A protein surface that mixes carboxylates with amides and aliphatic side chains is difficult to cover, because burying its nonpolar parts also strips water from polar groups, which then need new partners. Such a site occurs on a GIY-YIG domain-containing protein from Nitrososphaerota, here the target of a nanobody. All structures and binding effects described below are computed, and none is measured.

Target sequence, possibly a single domain of the protein: MELLDDKMRVWLESAKFVKPNPGVYVLYNRSKHPIYIGETSNLEETFTKYVDTDFEDNECMKKTQYYQRVFEDNPKELQLQLIEQFRNETNELPSCNSEIKVETR

Starting nanobody sequence: QVQLVESVGGLVQPGDSLRLSCAASGPHVRLLSMAWFRQVPGKEREFVSHISYRGSTNYADSVEGRFTISRDSAKRTVYLQMNTLAPEDTAAYYCAAVLLKPSSPERPSSYVSWGQGTLVTVSS

Predicted complex (target, then binder):
Amino acid sequence: MELLDDKMRVWLESAKFVKPNPGVYVLYNRSKHPIYIGETSNLEETFTKYVDTDFEDNECMKKTQYYQRVFEDNPKELQLQLIEQFRNETNELPSCNSEIKVETR
Amino acid sequence: QVQLVESVGGLVQPGDSLRLSCAASGPHVRLLSMAWFRQVPGKEREFVSHISYRGSTNYADSVEGRFTISRDSAKRTVYLQMNTLAPEDTAAYYCAAVLLKPSSPERPSSYVSWGQGTLVTVSS
Repeated sequence: MELLDDKMRVWLESAKFVKPNPGVYVLYNRSKHPIYIGETSNLEETFTKYVDTDFEDNECMKKTQYYQRVFEDNPKELQLQLIEQFRNETNELPSCNSEIKVETR
Repeated sequence: QVQLVESVGGLVQPGDSLRLSCAASGPHVRLLSMAWFRQVPGKEREFVSHISYRGSTNYADSVEGRFTISRDSAKRTVYLQMNTLAPEDTAAYYCAAVLLKPSSPERPSSYVSWGQGTLVTVSS
């Protein structure tokens, strides 16, 4: 289930090359099921931290195999609306959103 | 939050053309995927056409080749150009929207925001 109308990218191949733009991103497991909807003021900074620290050793987020992203100047508002849209469609949060507090701002 | 306003519909004759518009306002308008549905009284809403926020388009078989969905450069207004209209196209037409990508572009339940509808009548 793809949440963005954008190219599904392989995490190991391209996460380090994302541009330093604000935006929303979706992480996917091996089955291409969404596991996390995130936002950041700097995609490059956030993704580099995830790569360098192996998602801060988070067991849920370590399952990431693919991602999508969209650039957006107000990423927090978009993230919240996309999470609500996902919940209304599936009656669930993405597995890693329910287990991980979002601390970026 | 997102508000959709359809243009006035009309009464036309078979073979005529009509263009509908749907103006979106609210947050993240440029990231809306939008669609047209239509409904005849006593029947369920029927998919007509979809345009993704990136510009890709889908059409119902019954309108493909006759109807065209498009969007202005500011991404606030979506149009439905309806050519070669026939009496079976008579319906209330509804604009619908969802952020980014619907789970199924042809299902009404995939859309969050809806216009109030506009009547198109093709005389027999």

Numbering is sequential along each chain and follows no antibody scheme. Mutations are always in the binder, and each variant derives from the running best, initially the starting nanobody.

## Variant 1

The mutations p.Pro27Ile and p.Val98His alter the binding loops CDR1 and CDR3. The original residues have no assignable contacts, since the starting nanobody cannot be placed reliably. This variant's engagement with the target likely fades. Its placement is also uncertain, so no structural explanation is available.

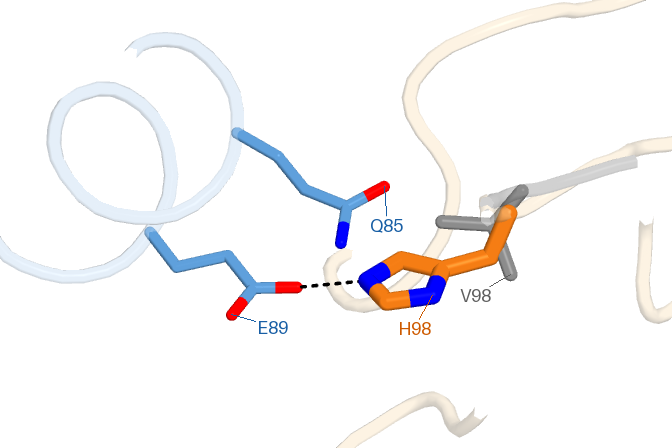
The p.Val98His site is shown with target Gln85 and Glu89, with the old side chain gray, the new one orange and target residues blue. Here and below, any dashes link polar atoms that lie close in one sampled model; the description keeps to bonds found in a majority of the models.

## Variant 2

Here p.Arg30Lys (CDR1), p.Arg54Lys (CDR2) and p.Ser103Arg (CDR3) replace residues whose partners are likewise unknown. Following these mutations, the binder is predicted to bind more weakly. No dependable binding mode emerges to explain why, and the starting nanobody remains the running best.

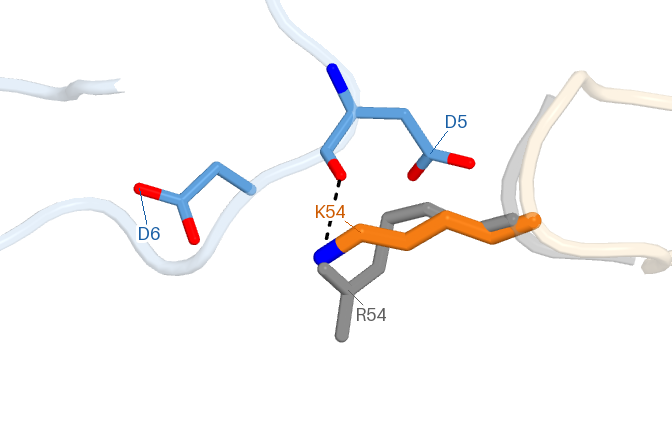
The p.Arg54Lys site is shown with target Asp5 and Asp6.

## Variant 3

The mutations p.His28Leu (CDR1) and p.Leu99Val (CDR3) also affect residues without defined contacts. In the computed evaluation, the pair helps binding and is carried forward. Leu28 rests against target Glu77, Leu78 and Gln81, while Val99 meets target Gln81 and hydrogen-bonds through its backbone to target Gln85. Aliphatic groups plausibly suit the exposed carbon atoms of this helix, although neither mutation is tested alone.

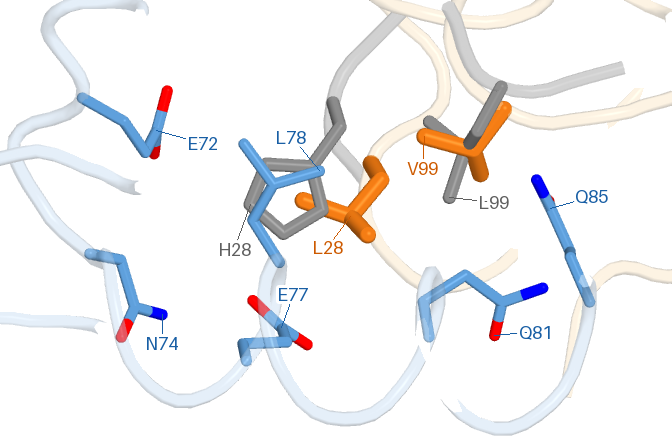
The p.His28Leu and p.Leu99Val sites are shown with target Glu77, Leu78, Gln81 and Gln85.

## Variant 4

In CDR1, p.Leu31Val shortens a residue touching target Leu78; in CDR3, p.Leu100His replaces one touching target Leu78 and Leu82. Engagement with the target likely weakens. His100 reaches target Leu4, Asp5 and Val70, hydrogen-bonding to the Asp5 backbone, but Val31 has no stable partner. Lost leucine packing, together with a lost salt bridge from binder Arg30 to target Glu72, may outweigh the gains.

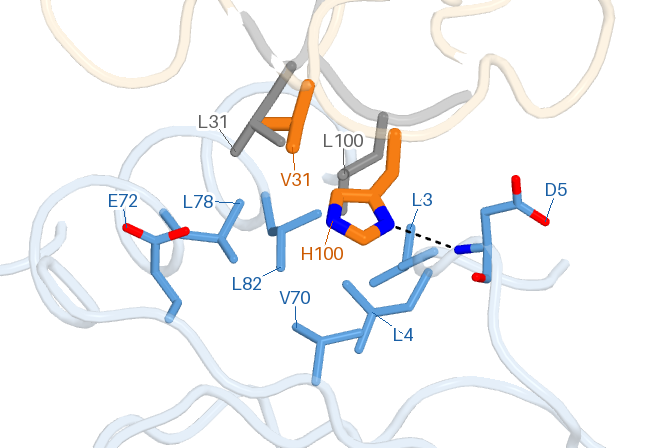
The p.Leu100His and p.Leu31Val sites are shown with target Leu4, Asp5, Val70, Leu78 and Leu82.

## Variant 5

This variant pairs p.Leu100His, again replacing the contact with target Leu78 and Leu82, with p.Lys101Leu, whose lysine touches target Leu4 and forms a salt bridge with target Glu2. After these changes, the binder is expected to bind less strongly. His100 meets only target Val70, while Leu101 touches target Asp5 and bonds through its backbone to target Gln85. Binder Leu28, Leu31 and Val99 each lose a helix contact, suggesting an unfavorable shift despite new bonds elsewhere.

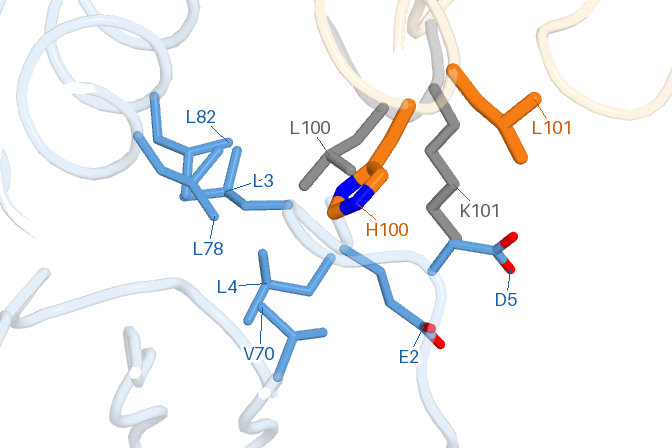
The p.Leu100His and p.Lys101Leu sites are shown with target Glu2, Leu4, Asp5, Val70 and Leu82.

## Variant 6

Here p.Leu100His accompanies p.Val29Ser and p.Arg30His in CDR1. Beforehand, Leu100 touches target Leu78 and Leu82, Val29 lacks a persistent partner, and Arg30 pairs with target Glu72. In the modelled evaluation, the combination helps binding greatly and becomes the running best.

Ser29 remains unengaged and His30 grazes target Glu72. His100 lies against target Leu4, Asp5 and Val70 and bonds to the Asp5 backbone. Binder Ser52 and the backbones of Tyr53 and Arg54 gain hydrogen bonds to that aspartate, although Arg54 loses its salt bridge to it. This network may compensate for burying the carboxylate. Histidine at position 100 is evidently insufficient by itself, given variants 4 and 5.

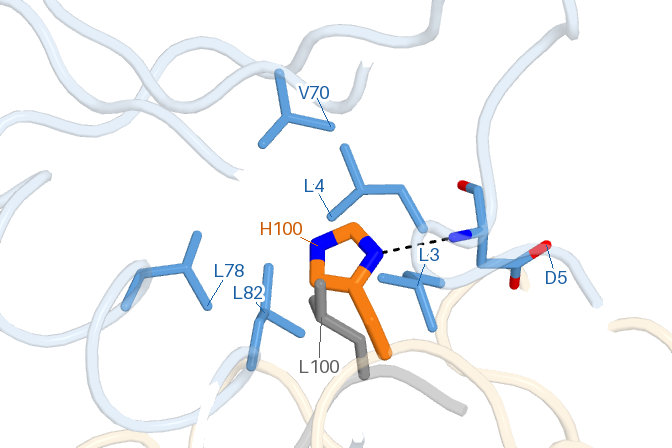
The p.Leu100His site is shown with target Leu4, Asp5, Val70, Leu78 and Leu82.

## Variant 7

The CDR3 mutations p.Val99Leu and p.Val112Ala replace valines lying against target Gln81 and Gln85, respectively. This variant's engagement likely diminishes. Leu99 adds contact with target Leu78, but Ala112 disengages, and binder Ser103 and Arg107 lose interactions with target Glu89. The altered side-chain sizes may reposition the loop on the helix.

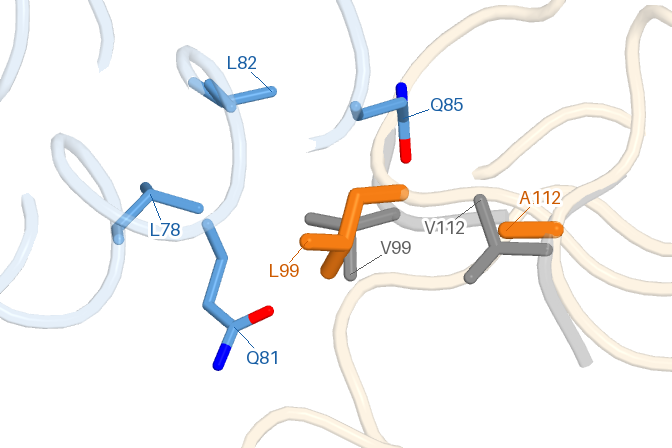
The p.Val99Leu and p.Val112Ala sites are shown with target Leu78, Gln81, Leu82 and Gln85.

## Variant 8

In CDR2, p.Tyr53Leu replaces a residue touching target Asp5, while p.Lys101Arg replaces the lysine beside target Glu2 and Leu4. Following both, predicted binding is about as strong as before, and the running best stands. Leu53 preserves the packing and the backbone hydrogen bond, suggesting that these do not require a ring. Arg101 spans target Glu2 through Asp5 and forms a salt bridge with Asp5, perhaps offset by lost links from binder Ser52 to target Asp5 and binder Arg54 to target Asp6.

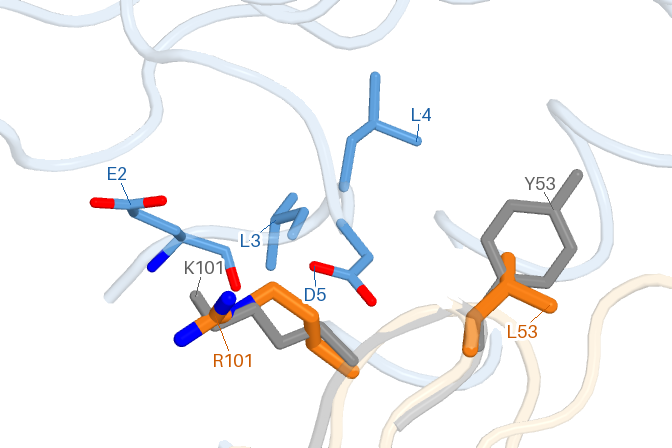
The p.Lys101Arg and p.Tyr53Leu sites are shown with target Glu2, Leu3, Leu4 and Asp5.

## Variant 9

Here p.Lys101Leu removes the charge paired with target Glu2, and p.Ser103Gly removes a side chain that touches target Met1 and hydrogen-bonds to target Glu89. Evaluated computationally, the pair helps binding, and both are retained. Leu101 extends along target Glu2, Leu3, Leu4 and Asp5, while binder Ser110 and the Gly103 backbone bond to target Glu89. Broader packing may compensate for the salt bridge, and glycine may let the loop settle. Leu101 makes different contacts in variant 5, so its surroundings appear to matter.

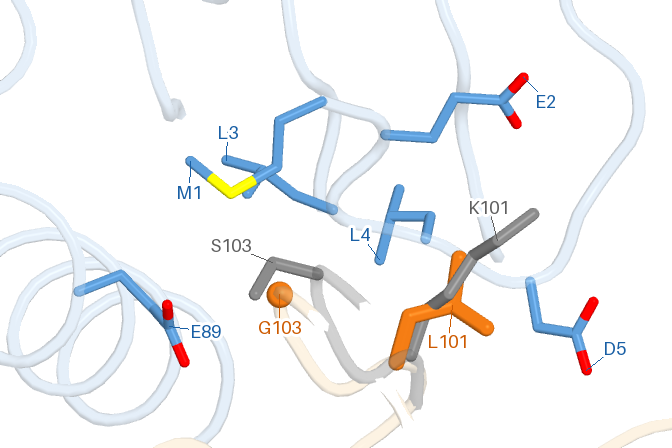
The p.Lys101Leu and p.Ser103Gly sites are shown with target Met1 through Asp5 and Glu89.

## Variant 10

The mutations are p.Arg54Asp, p.Leu101Phe and p.Ser109Arg. Arg54 engages target Asp5 and Asp6, Leu101 covers target Glu2 through Asp5, and the backbone of Ser109 in CDR3 bonds to target Asn88. Engagement likely fades sharply. Arg109 bonds to target Asn88 and Asn91, but Asp54 finds no lasting partner and Phe101 retains only target Asp5. Repulsion between carboxylates plausibly helps dismantle the CDR2 hydrogen bonds, which disappear.

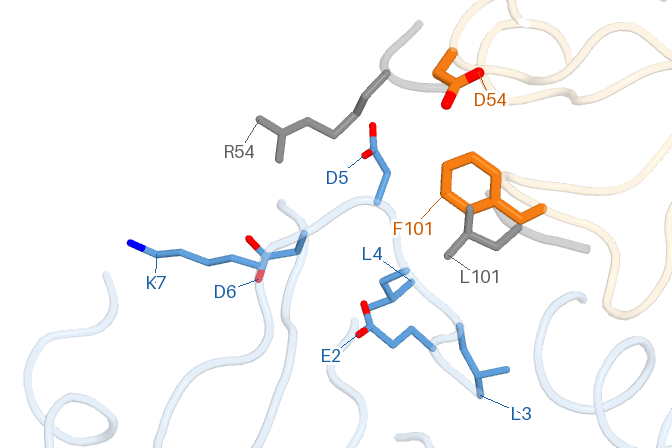
The p.Leu101Phe and p.Arg54Asp sites are shown with target Glu2 through Lys7.

## Variant 11

Here p.Arg54Lys changes the partner of target Asp6, and p.His100Leu removes the ring beside target Leu4 and Asp5. Following these mutations, the binder is predicted to bind much more weakly. Lys54 contacts target Asp5 without bridging to Asp6, Leu100 turns to target Leu82, and binder Ser52 and Tyr53 lose their bonds to target Asp5. Preserving charge apparently does not preserve this network, though either mutation could be responsible.

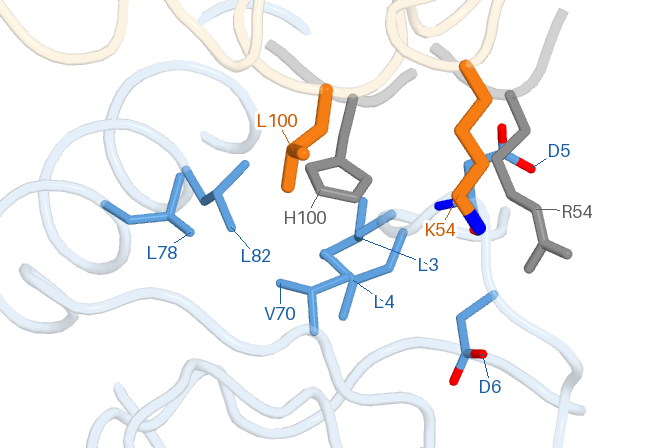
The p.His100Leu and p.Arg54Lys sites are shown with target Leu4, Asp5, Asp6 and Leu82.

## Variant 12

This variant combines p.Pro27Arg, p.Val99His and p.Val112Ser. Pro27 brushes target Glu77, Val99 engages target Gln81 and Gln85, and Val112 only skims those glutamines. In the computed evaluation, the set hurts binding severely, and the nanobody can no longer be placed reliably. A poor fit of histidine against the helix is conceivable, but there are no contacts to support an explanation.

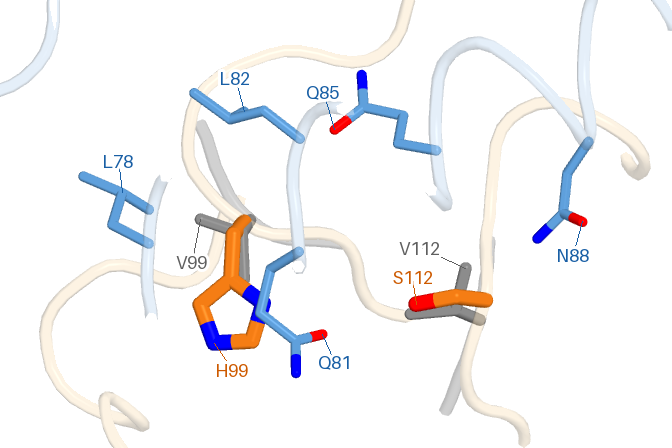
The p.Val99His and p.Val112Ser sites are shown with target Leu78, Gln81, Gln85 and Asn88.

## Variant 13

The mutations p.Tyr53Arg and p.Leu101Arg replace neutral residues lying against target Asp5 and target Glu2 through Asp5, respectively. This variant's engagement likely declines. Both arginines form salt bridges with target Asp5, and Arg101 also pairs with target Glu2. However, binder Ser52 loses its hydrogen bond, and binder Arg54 switches from target Asp6 to Asp5. Desolvating and crowding these cations may cost more than the ion pairs return.

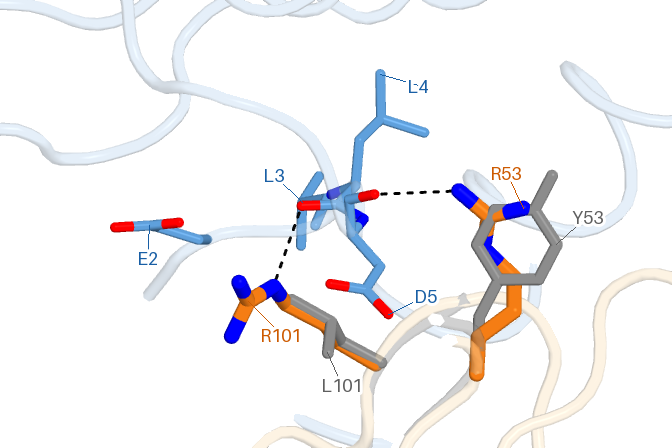
The p.Leu101Arg and p.Tyr53Arg sites are shown with target Glu2, Leu3, Leu4 and Asp5.

## Variant 14

Here p.Pro27Asn and p.Leu28Met accompany p.Gly103Glu. Pro27 grazes target Glu77, Leu28 covers target Glu77, Leu78 and Gln81, and the Gly103 backbone bonds to target Glu89. With these changes, the binder is expected to bind far more weakly. Asn27 and Met28 keep similar contacts, but Glu103, touching target Met1 and Glu89, brings like charges together. Repulsion may contribute, as may lost contacts from binder Ser110 to target Glu89 and binder Leu31 to target Leu78.

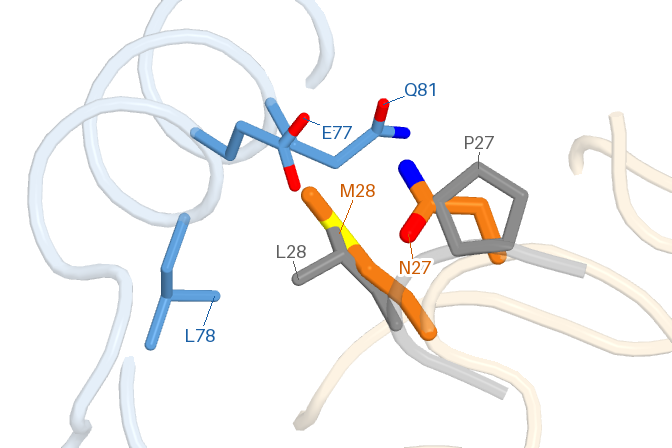
The p.Leu28Met and p.Pro27Asn sites are shown with target Glu77, Leu78 and Gln81.

## Variant 15

The mutation p.Val99Leu enlarges the residue against target Gln81, while p.Gly103Ser restores serine where the backbone bonds to target Glu89. In the modelled evaluation, the pair hurts binding greatly. Leu99 adds target Leu78, and Ser103 touches target Met1 and bonds to target Glu89. These contacts do not explain the decline, although variant 7 also carries Leu99 and fares worse.

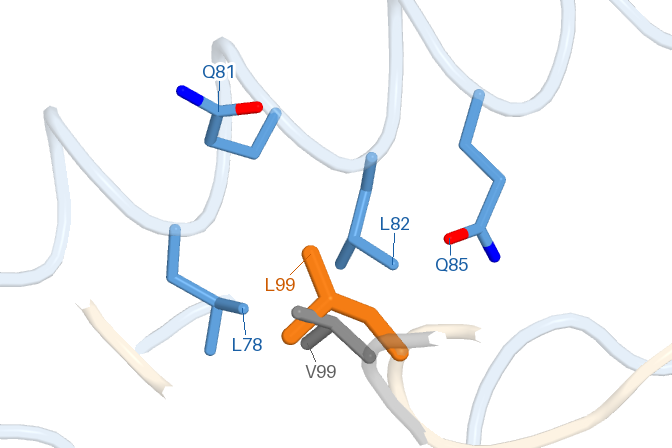
The p.Val99Leu site is shown with target Leu78, Gln81, Leu82 and Gln85.

## Variant 16

In CDR3, p.Val98Asn replaces a residue resting on target Gln85, and p.Arg107Leu replaces one forming a salt bridge with target Glu89. Engagement likely falls steeply. Asn98 keeps its neighbor, whereas Leu107 has no consistent contact. The missing salt bridge is a plausible cause, though added polarity at position 98 may also matter.

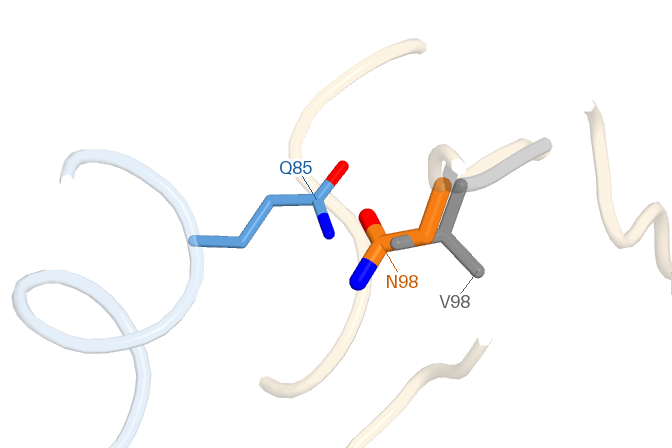
The p.Val98Asn site is shown with target Gln85.

## Variant 17

Here p.Leu28Arg replaces the leucine on target Glu77, Leu78 and Gln81, and p.Val112Tyr enlarges a residue skimming target Gln81 and Gln85. Following both, the binder is predicted to bind much less strongly. Arg28 pairs with target Glu77 and bonds to target Gln81, and Tyr112 covers target Glu84, Gln85 and Asn88. Yet binder Leu31 leaves target Leu78 and binder Arg107 loses its salt bridge, suggesting that the larger groups displace more useful interactions.

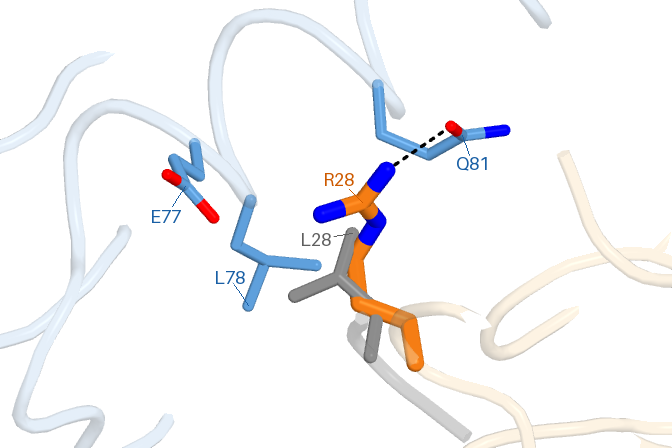
The p.Leu28Arg site is shown with target Glu77, Leu78 and Gln81.

## Variant 18

The mutations p.Ser52Ala, p.Val98Met and p.Arg107Lys change the partners of target Asp5, Gln85 and Glu89, respectively. Evaluated computationally, they hurt binding severely. Ala52 and Met98 make only glancing contact, Lys107 has no stable partner, and binder Gly103 loses its bond to target Glu89. The missing hydroxyl and guanidinium probably both matter, but their effects cannot be separated from that of methionine.

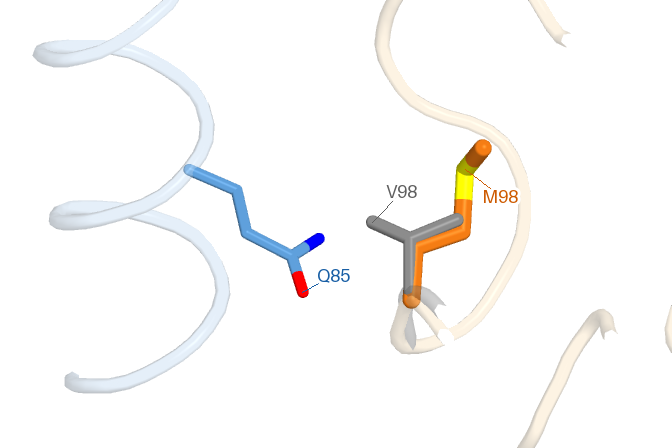
The p.Val98Met site is shown with target Gln85.

## The resulting design

Variant 9 is the overall best, with predicted binding far better than that of the starting nanobody. It carries p.His28Leu, p.Val29Ser, p.Arg30His, p.Leu99Val, p.Leu100His, p.Lys101Leu and p.Ser103Gly, and its interface is modelled with confidence.

Final sequence: QVQLVESVGGLVQPGDSLRLSCAASGPLSHLLSMAWFRQVPGKEREFVSHISYRGSTNYADSVEGRFTISRDSAKRTVYLQMNTLAPEDTAAYYCAAVVHLPGSPERPSSYVSWGQGTLVTVSS

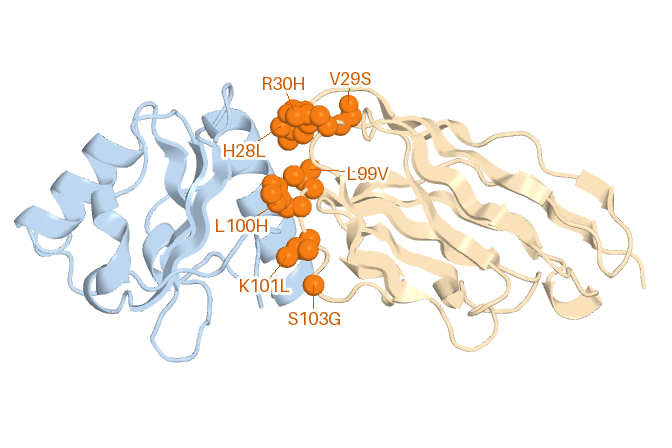
The whole final complex is shown with the target pale blue, the binder pale orange and side chains that differ from the start as orange spheres.

Against the target's helix, the predictions favor moderately sized aliphatic residues: binder Leu28 and Leu31 around target Leu78, Val99 at target Gln81 and Val98 at target Gln85. At target Glu89 they favor binder Arg107 for a salt bridge, supported by hydrogen bonds from Ser110 and the Gly103 backbone. Binder His30 and the Ser109 backbone add hydrogen bonds to target Glu72 and Asn88, respectively.

At the target's acidic N-terminus, the predictions favor hydrogen bonds to target Asp5 from binder Ser52, His100 and the backbone at positions 53 and 54. Binder Leu101 packs alongside, and Arg54 pairs with target Asp6.

Because every variant combines mutations, these preferences remain inferences. The predictions disfavor acidic residues at binder positions 54 and 103, larger side chains at 99, replacement of Arg54 or Arg107, and extra cations that gain salt bridges at the expense of established hydrogen bonds and packing.